Changing a nanobody against redox-active disulfide protein 2

The target, redox-active disulfide protein 2 from Planctomycetia (possibly one domain of it): MAKIQVLGTGCSKCGYLLKNAEAVVEERQAGDTVEKVDDIMEVLEFNPSALPALAIDGKVVSVGTVPSPTEIHQLIDQSNQRENL

The starting nanobody: EVQLQASGGGFVQPGGSLRLSCAASGYTSGISLWGWFRQAPGKEREFVSAILADSSGTTYYADSVKGRFTISRDNSKNTVYLQMNSLRAEDTATYYCAPLVELRDSYGGGFRFYWGQGTQVTVSS

Structure prediction before any mutation:
């Protein structure tokens, strides 16, 4: 069960990333959660080098891009189990 | 590519004041906000203050500096300032400014921070 946070707002990539993350969580049916972090103070405290950013369990794992649903599946698997690529 | 020059650091006694400045040159269009960050030896970089580049000029401060630090900008010079008052020993760090710049590609828009060299602030008796 992973906590997934989409950091950023006010950009088209930010919206696409949120949509992809929501789709992945829905597909996995594993009790994962997705939230949008759009408060600029909260975003700045993650120290992302670029936006949008994807964080899993508080760790930034992607910056400045929109990972595909397949890539997000892989990122969640890597966060949960290193051997599940 | 944006080029950054932070300056104004120095040595000051507790309770003293310093004013940092950060001037940007090169590619300066698309800046969405300016951030000040600091890093003390052996610690992670932490957020200090930010100011939006839009007409609102909305400002943000970390709890540790609220009421003591003031961020401002000079609209005509692509320059941002950090007025630091009531300085304490725990404010000792290298201070960095970092504009957040909009980048667009065929997939859409996003943002990236650009980092310059820092300026050292030392607060000691």
């Amino acid at each position: 069960m992973a906590k997934i946070q989409v950091l950023g707002t006010g950009c088209s990539k930010c919206g696409y990333l949120l949509k992809n993350a929501e789709a992945v969580v829905e597909e996995r049916q594993a009790g994962d959660t997705v939230e949008k972090v759009d408060d600029i103070m909260e975003v700045l405290e993650f120290n992302p080098s670029a936006l949008p950013a994807l964080a899993i369990d508080g760790k930034v794992v992607s910056v400045g891009t929109v990972p595909s649903p397949t890539e997000i599946h892989q990122l969640i698997d890597q966060s949960n189990q290193r051997e599940n690529l | 590519e944006v080029q950054l020059q932070a300056s104004g650091g120095g040595f000051v006694q507790p309770g003293g004041s310093l004013r940092l400045s950060c001037a940007a040159s090169g590619y300066t269009s698309g800046i969405s906000l300016w951030g000040w960050f600091r890093q003390a030896p052996g610690k992670e970089r932490e957020f200090v203050s930010a100011i939006l580049a839009d007409s609102s000029g909305t400002t943000y401060y970390a709890d540790s500096v609220k009421g003591r630090f003031t961020i401002s900008r000079d609209n005509s010079k692509n320059t941002v300032y950090l007025q630091m008052n009531s300085l304490r020993a725990e404010d000792t760090a290298t201070y960095y400014c970092a504009p957040l710049v909009e980048l667009r590609d065929s997939y859409g828009g996003g943002f990236r921070f650009y980092w310059g060299q820092g300026t050292q602030v030392t607060v000691s008796s």

The site spanned the target's T9 to Y16, a helical stretch carrying I40, M41 and L44, the loop from N47 to P52, and nearby G64 and V66. At the start, the nanobody's L33, F47 and Y60 covered the helical stretch, while its long CDR3 loop ran between the target's K13 and S49. Residues are numbered sequentially along each chain, without an antibody numbering scheme. Every structure and every statement about binding here was computed, not measured.

1. The first variant was G108W, in CDR3, where the glycine had only grazed the target's S12 and K13. Predicted affinity fell, and the starting design stayed in place. The variant could not be placed on the target with confidence, so its contacts were unknown. Glycine allows backbone shapes that other residues find costly, and the loop may have needed one here.

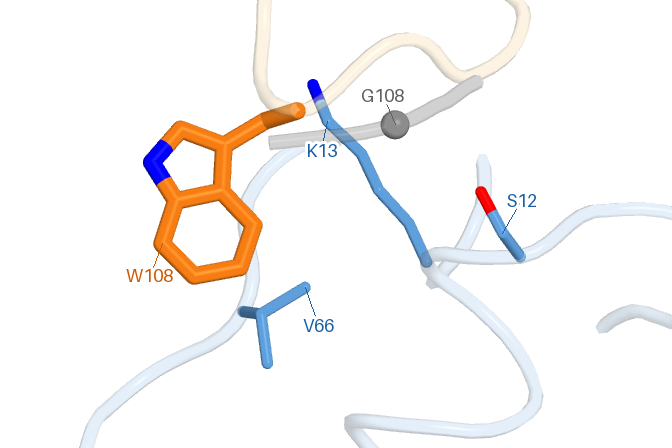
G108W laid onto the earlier design's pose near S12, K13 and V66, with the old side chain gray, the new one orange and target residues blue. Here and below, any dashes link polar atoms that lie close in one sampled model; some don't hold up in repeat predictions, and the text doesn't count them.

2. Next door, Y107I replaced a tyrosine that made only glancing contact with the target's S12, K13 and Y16. The result was a predicted gain, and I107 was carried forward. The isoleucine settled against K13 and Y16. A compact, nonpolar side chain probably fitted the lysine's hydrocarbon stem and the neighboring ring better than tyrosine had.

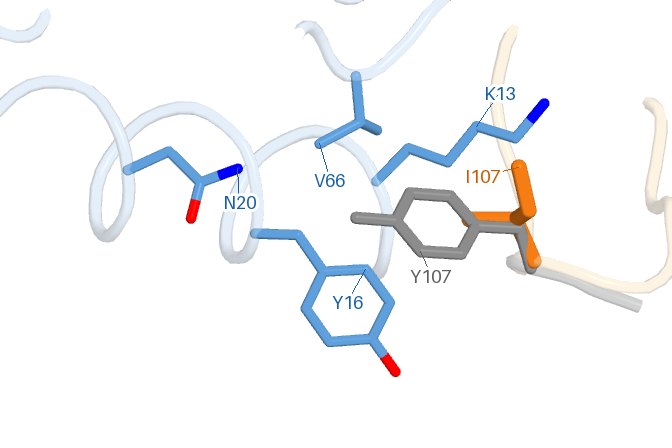
Y107I with the target's K13, Y16, N20 and V66.

3. F111E changed a CDR3 phenylalanine that rested on the target's C11 and L51 and shared a backbone hydrogen bond with L51. The calculation disfavored it, so F111 stayed. Glutamate kept the backbone bond and hydrogen-bonded to the target's T9, but gave up the side-chain packing. The new bond apparently could not pay for putting a charge on a greasy patch.

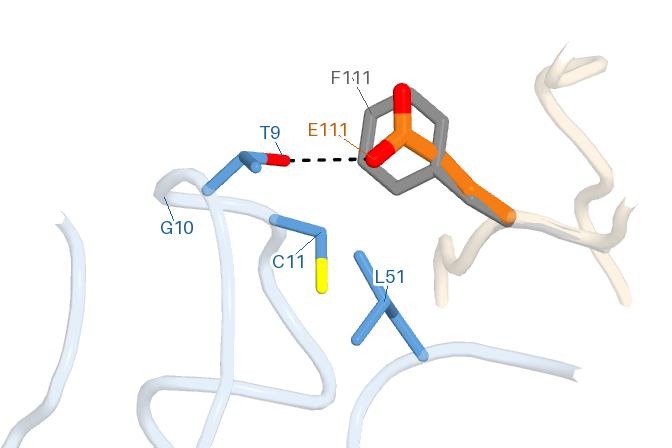
F111E with the target's T9, G10, C11 and L51.

4. In CDR1, S32Y enlarged a serine that had no consistent contact with the target. Predicted affinity was essentially unchanged, and the change was not kept. The tyrosine did reach the target's I40, but the nanobody's L33 and Y60 already touched that residue, so there may have been little left to gain.

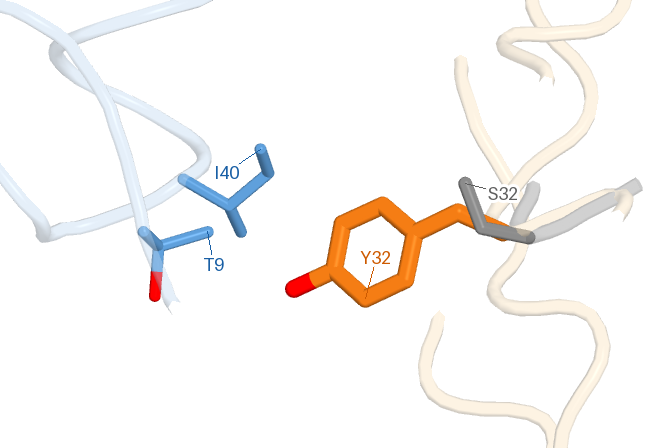
S32Y with the target's T9 and I40.

5. G110W altered another CDR3 glycine, this one brushing the target's C11, K13 and L51. Predicted affinity rose, and the variant, with both I107 and W110, became the best design so far. The tryptophan lay against the target's K13, A50 and G64, while the nanobody's R112 lost its contact with A50. The broad ring likely covered surface that glycine had left open, and aromatic rings are good partners for lysine.

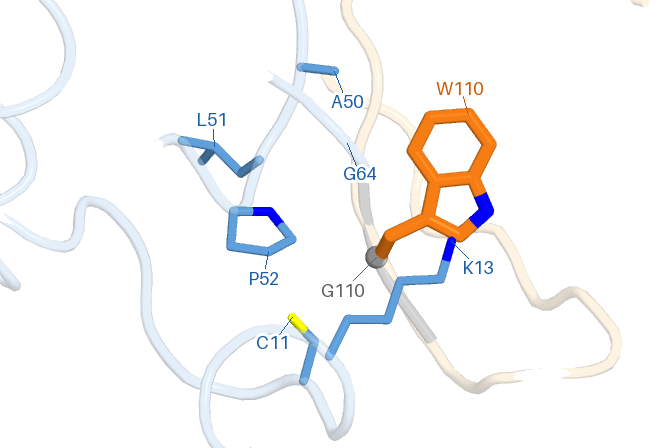
G110W with the target's C11, K13, A50, L51, P52 and G64.

6. G108W was tried again, now flanked by I107 and W110, with the glycine still only skimming the target's S12 and K13. It brought a large predicted loss and was dropped. This time the model showed the tryptophan against the target's K13, Y16 and V66, but the nanobody's I107 had come away from K13 and Y16. The new ring seemed to compete with its neighbor for the same surface.

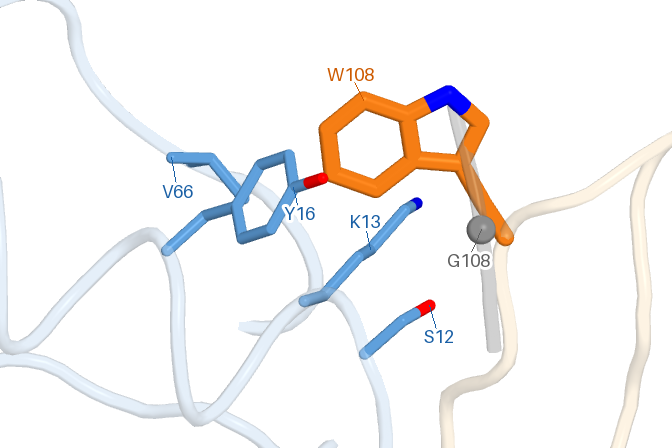
G108W with the target's S12, K13, Y16 and V66.

7. G108Y put a smaller aromatic residue in place of the same lightly touching glycine. Predicted affinity fell sharply, and G108 was retained. Tyrosine also took over the target's K13 and Y16 from I107, and the nanobody's G109 lost its backbone hydrogen bond with K13. A ring here appeared to disturb the loop on both sides.

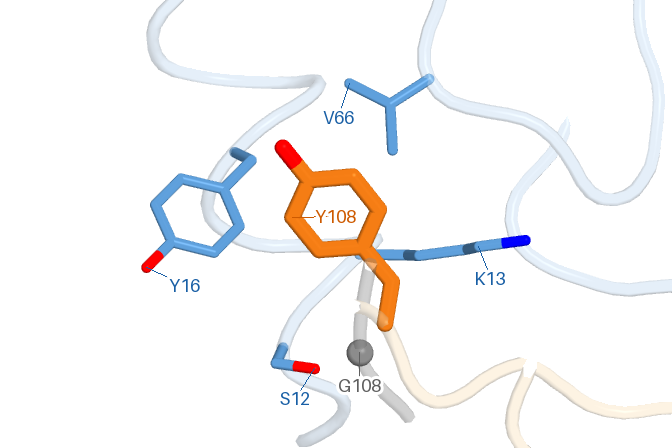
G108Y with the target's S12, K13, Y16 and V66.

8. G109T changed the CDR3 glycine whose backbone hydrogen-bonded to the target's S12 and K13. The calculation had no real preference, so the glycine stayed. Threonine preserved those bonds, added further hydrogen bonding to S12 and touched the target's C11. Polar groups give up bonds to water when they pair at an interface, which may be why the additions brought no net benefit.

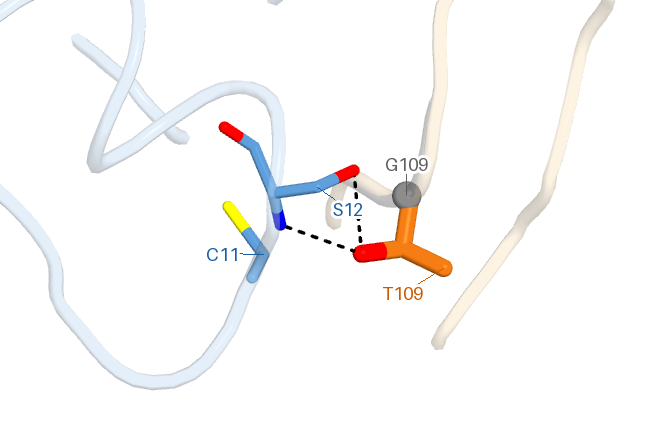
G109T with the target's C11 and S12.

9. W110I exchanged the ring lying against the target's K13, A50 and G64 for a branched aliphatic side chain. This was strongly disfavored by the calculation, and W110 remained. Isoleucine touched the target's P52 and G64 but missed K13. The nanobody's R112 regained A50, while G109 lost its backbone bond with K13. Being nonpolar was evidently not enough, perhaps because a side chain branching so near the backbone distorted the loop.

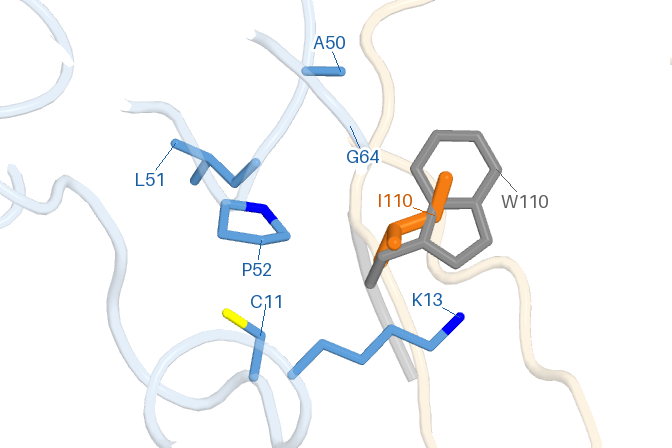
W110I with the target's C11, K13, A50, L51, P52 and G64.

10. Back in CDR1, L33F replaced a leucine that sat against the target's I40. The calculation favored it, and F33 joined I107 and W110 in the best design so far. Phenylalanine reached both I40 and L44, and the nanobody's framework residue F37 now met L44 too. Fuller coverage of this hydrophobic helix face probably outweighed the loss of a hydrogen bond from the nanobody's R45 backbone to the target's N47.

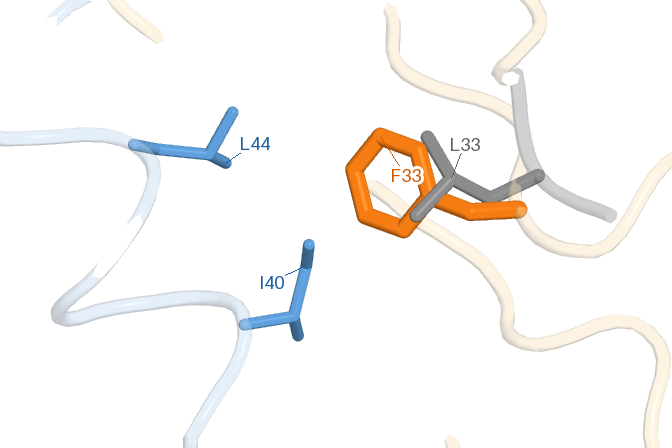
L33F with the target's I40 and L44.

11. F111L changed the phenylalanine that by now touched the target's G10 as well as C11 and L51. Predicted affinity held about level, and F111 was kept. Leucine lost G10 but maintained the packing against C11 and L51 and the backbone bond with L51. Together with the glutamate result, this suggested that hydrophobic bulk mattered here more than aromaticity.

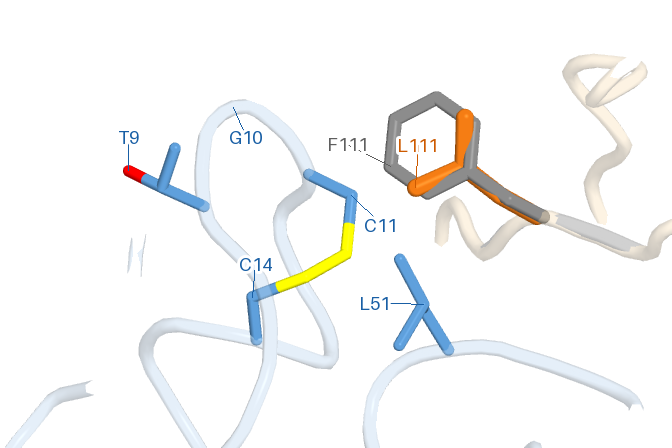
F111L with the target's T9, G10, C11, C14 and L51.

12. G108P substituted rigid proline for the glycine at the fringe of the target's S12 and K13. A large predicted loss followed, and the change was discarded. No reliable binding arrangement emerged. Proline restricts the backbone and removes its amide hydrogen, so the result fitted the idea that the loop relied on glycine's freedom, as well as its small size.

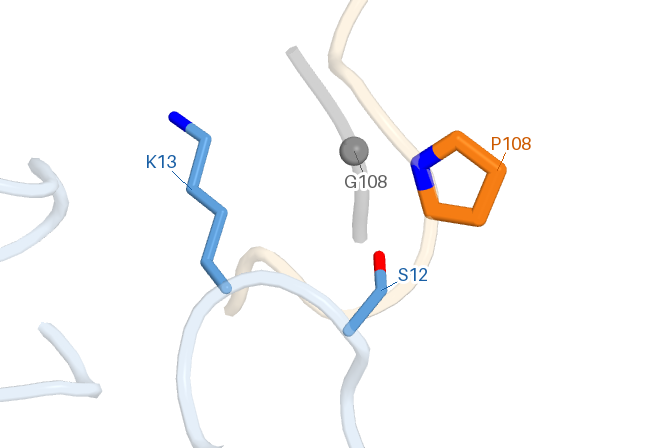
G108P laid onto the earlier design's pose near the target's S12 and K13.

13. W110F offered a smaller ring where tryptophan met the target's K13, A50 and G64. There was no clear change in predicted affinity, and W110 stayed. Phenylalanine kept only the contact with K13. Since both aromatic residues lay against that lysine, whereas glycine hardly reached it and isoleucine missed it, a ring beside K13 was probably the main benefit of this position.

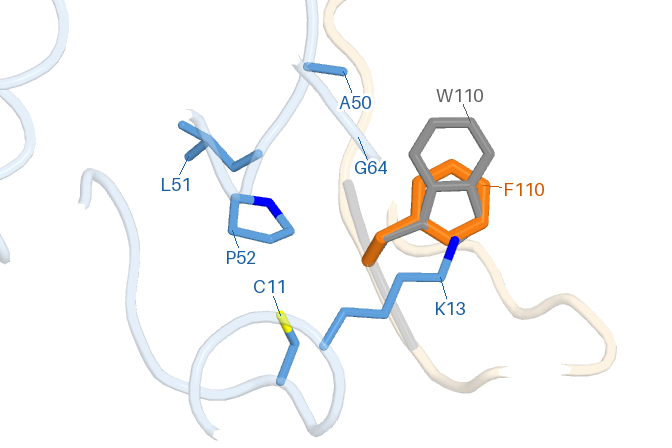
W110F with the target's C11, K13, A50, L51, P52 and G64.

14. F113H changed a CDR3 phenylalanine that leaned on the target's L44 and S49 and formed a backbone hydrogen bond with S49. Predicted affinity dropped steeply, so F113 was retained. Histidine held on to S49 but lost L44. Elsewhere in the nanobody, F111 slipped off the target's G10 and R112 regained A50. The smaller, more polar ring was likely a poor cover for the leucine.

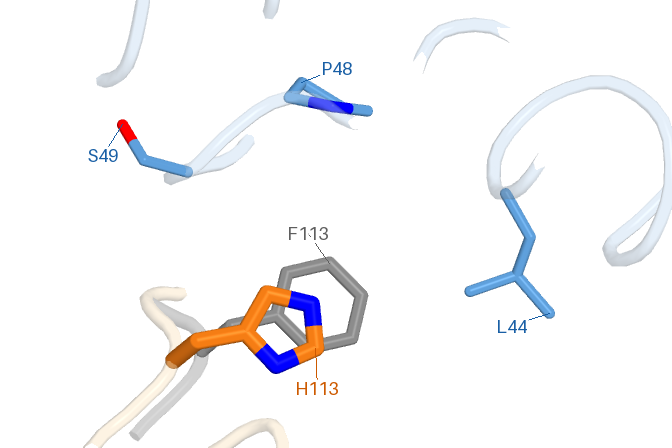
F113H with the target's L44, P48 and S49.

15. L100R placed a charge near the start of CDR3, where leucine had only lightly touched the target's I40 and L51. The calculation weighed heavily against it, and L100 stayed. Arginine just grazed L51, and the nanobody's F113 gained a contact with that residue. These small shifts did not explain the result. Possibly the leucine supported the loop from within, or the charge sat badly among nonpolar neighbors.

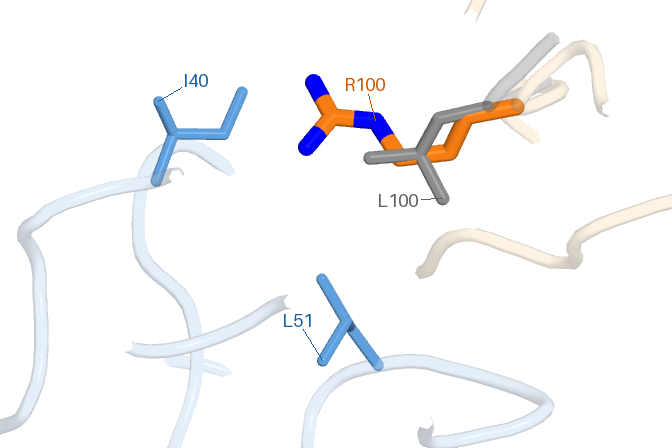
L100R with the target's I40 and L51.

16. F111Y added a hydroxyl to the ring resting on the target's G10, C11 and L51. It produced neither a clear predicted gain nor a loss, and was not adopted. Tyrosine hydrogen-bonded to the backbone of G10, touched C11, C14 and L51, and kept the backbone bond with L51. A polar tip seemed acceptable as long as the hydrophobic body of the side chain remained.

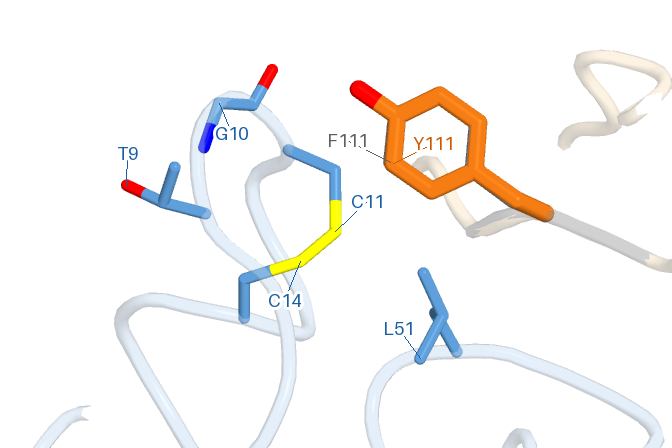
F111Y with the target's T9, G10, C11, C14 and L51.

17. D105W replaced the CDR3 aspartate that formed a salt bridge with the target's K13. The predicted loss was large, and D105 was kept. The calculation found no trustworthy placement for this variant. Because the change removed a charge and added bulk at once, either could have been responsible.

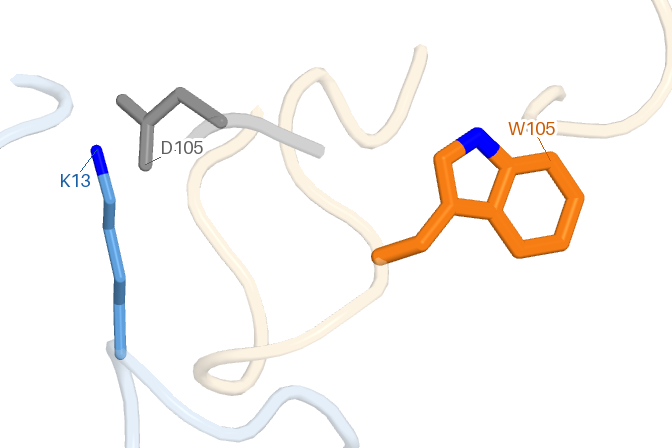
D105W laid onto the earlier design's pose near the target's K13.

18. D105N swapped the same salt-bridging aspartate for a neutral residue of nearly identical shape. Predicted affinity again fell a long way, leaving D105 in place. Asparagine made only faint contact with the target's K13. The nanobody's I107 lost Y16 and W110 lost A50, although R45 gained a hydrogen bond to N47. With size nearly constant, the missing charge was the likely cause, and the salt bridge may also have steadied the surrounding loop.

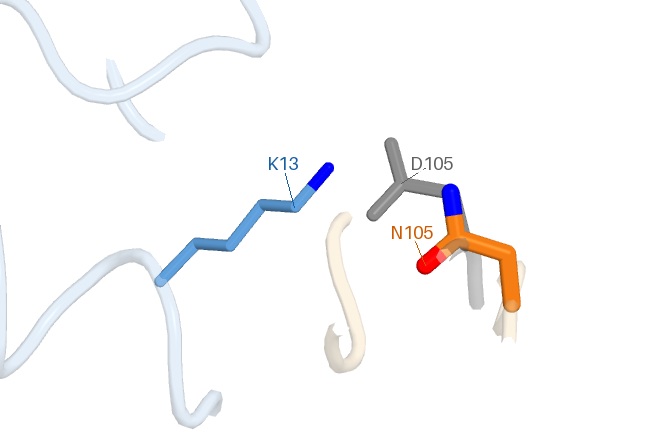
D105N with the target's K13.

The best design overall carried L33F, Y107I and G110W. It showed a large predicted gain over the start, and its interface was modelled with confidence.

The final nanobody: EVQLQASGGGFVQPGGSLRLSCAASGYTSGISFWGWFRQAPGKEREFVSAILADSSGTTYYADSVKGRFTISRDNSKNTVYLQMNSLRAEDTATYYCAPLVELRDSIGGWFRFYWGQGTQVTVSS

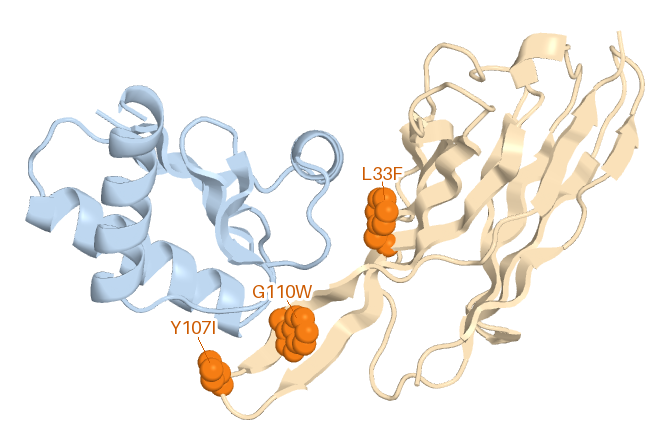
The whole final complex, with the target pale blue, the nanobody pale orange and the side chains that differ from the start shown as orange spheres.

The predictions favor a binder that surrounds the target's K13 with a negative charge at nanobody position 105, a compact hydrophobic side chain at 107 that also meets Y16, and an aromatic ring at 110, either tryptophan or phenylalanine. Between them, glycine is favored at 108, while the backbone at 109 bonds to the target's S12 and K13 with either glycine or threonine.

The rest of the modelled interface is largely hydrophobic. The target's C11 and L51 suit phenylalanine, leucine or tyrosine at 111. Its I40, M41 and L44 are covered by the nanobody's F33 and F113, together with the untested framework residues F37, F47 and Y60. Backbone hydrogen bonds tie 111 to the target's L51 and 113 to its S49.

The calculations argue against removing the charge at 105, against bulky rings or proline at 108, and against isoleucine at 110. They also disfavor charged or more polar replacements in the hydrophobic region, namely arginine at 100, glutamate at 111 and histidine at 113. Extra contacts alone, as at 32 and 109, brought no predicted gain.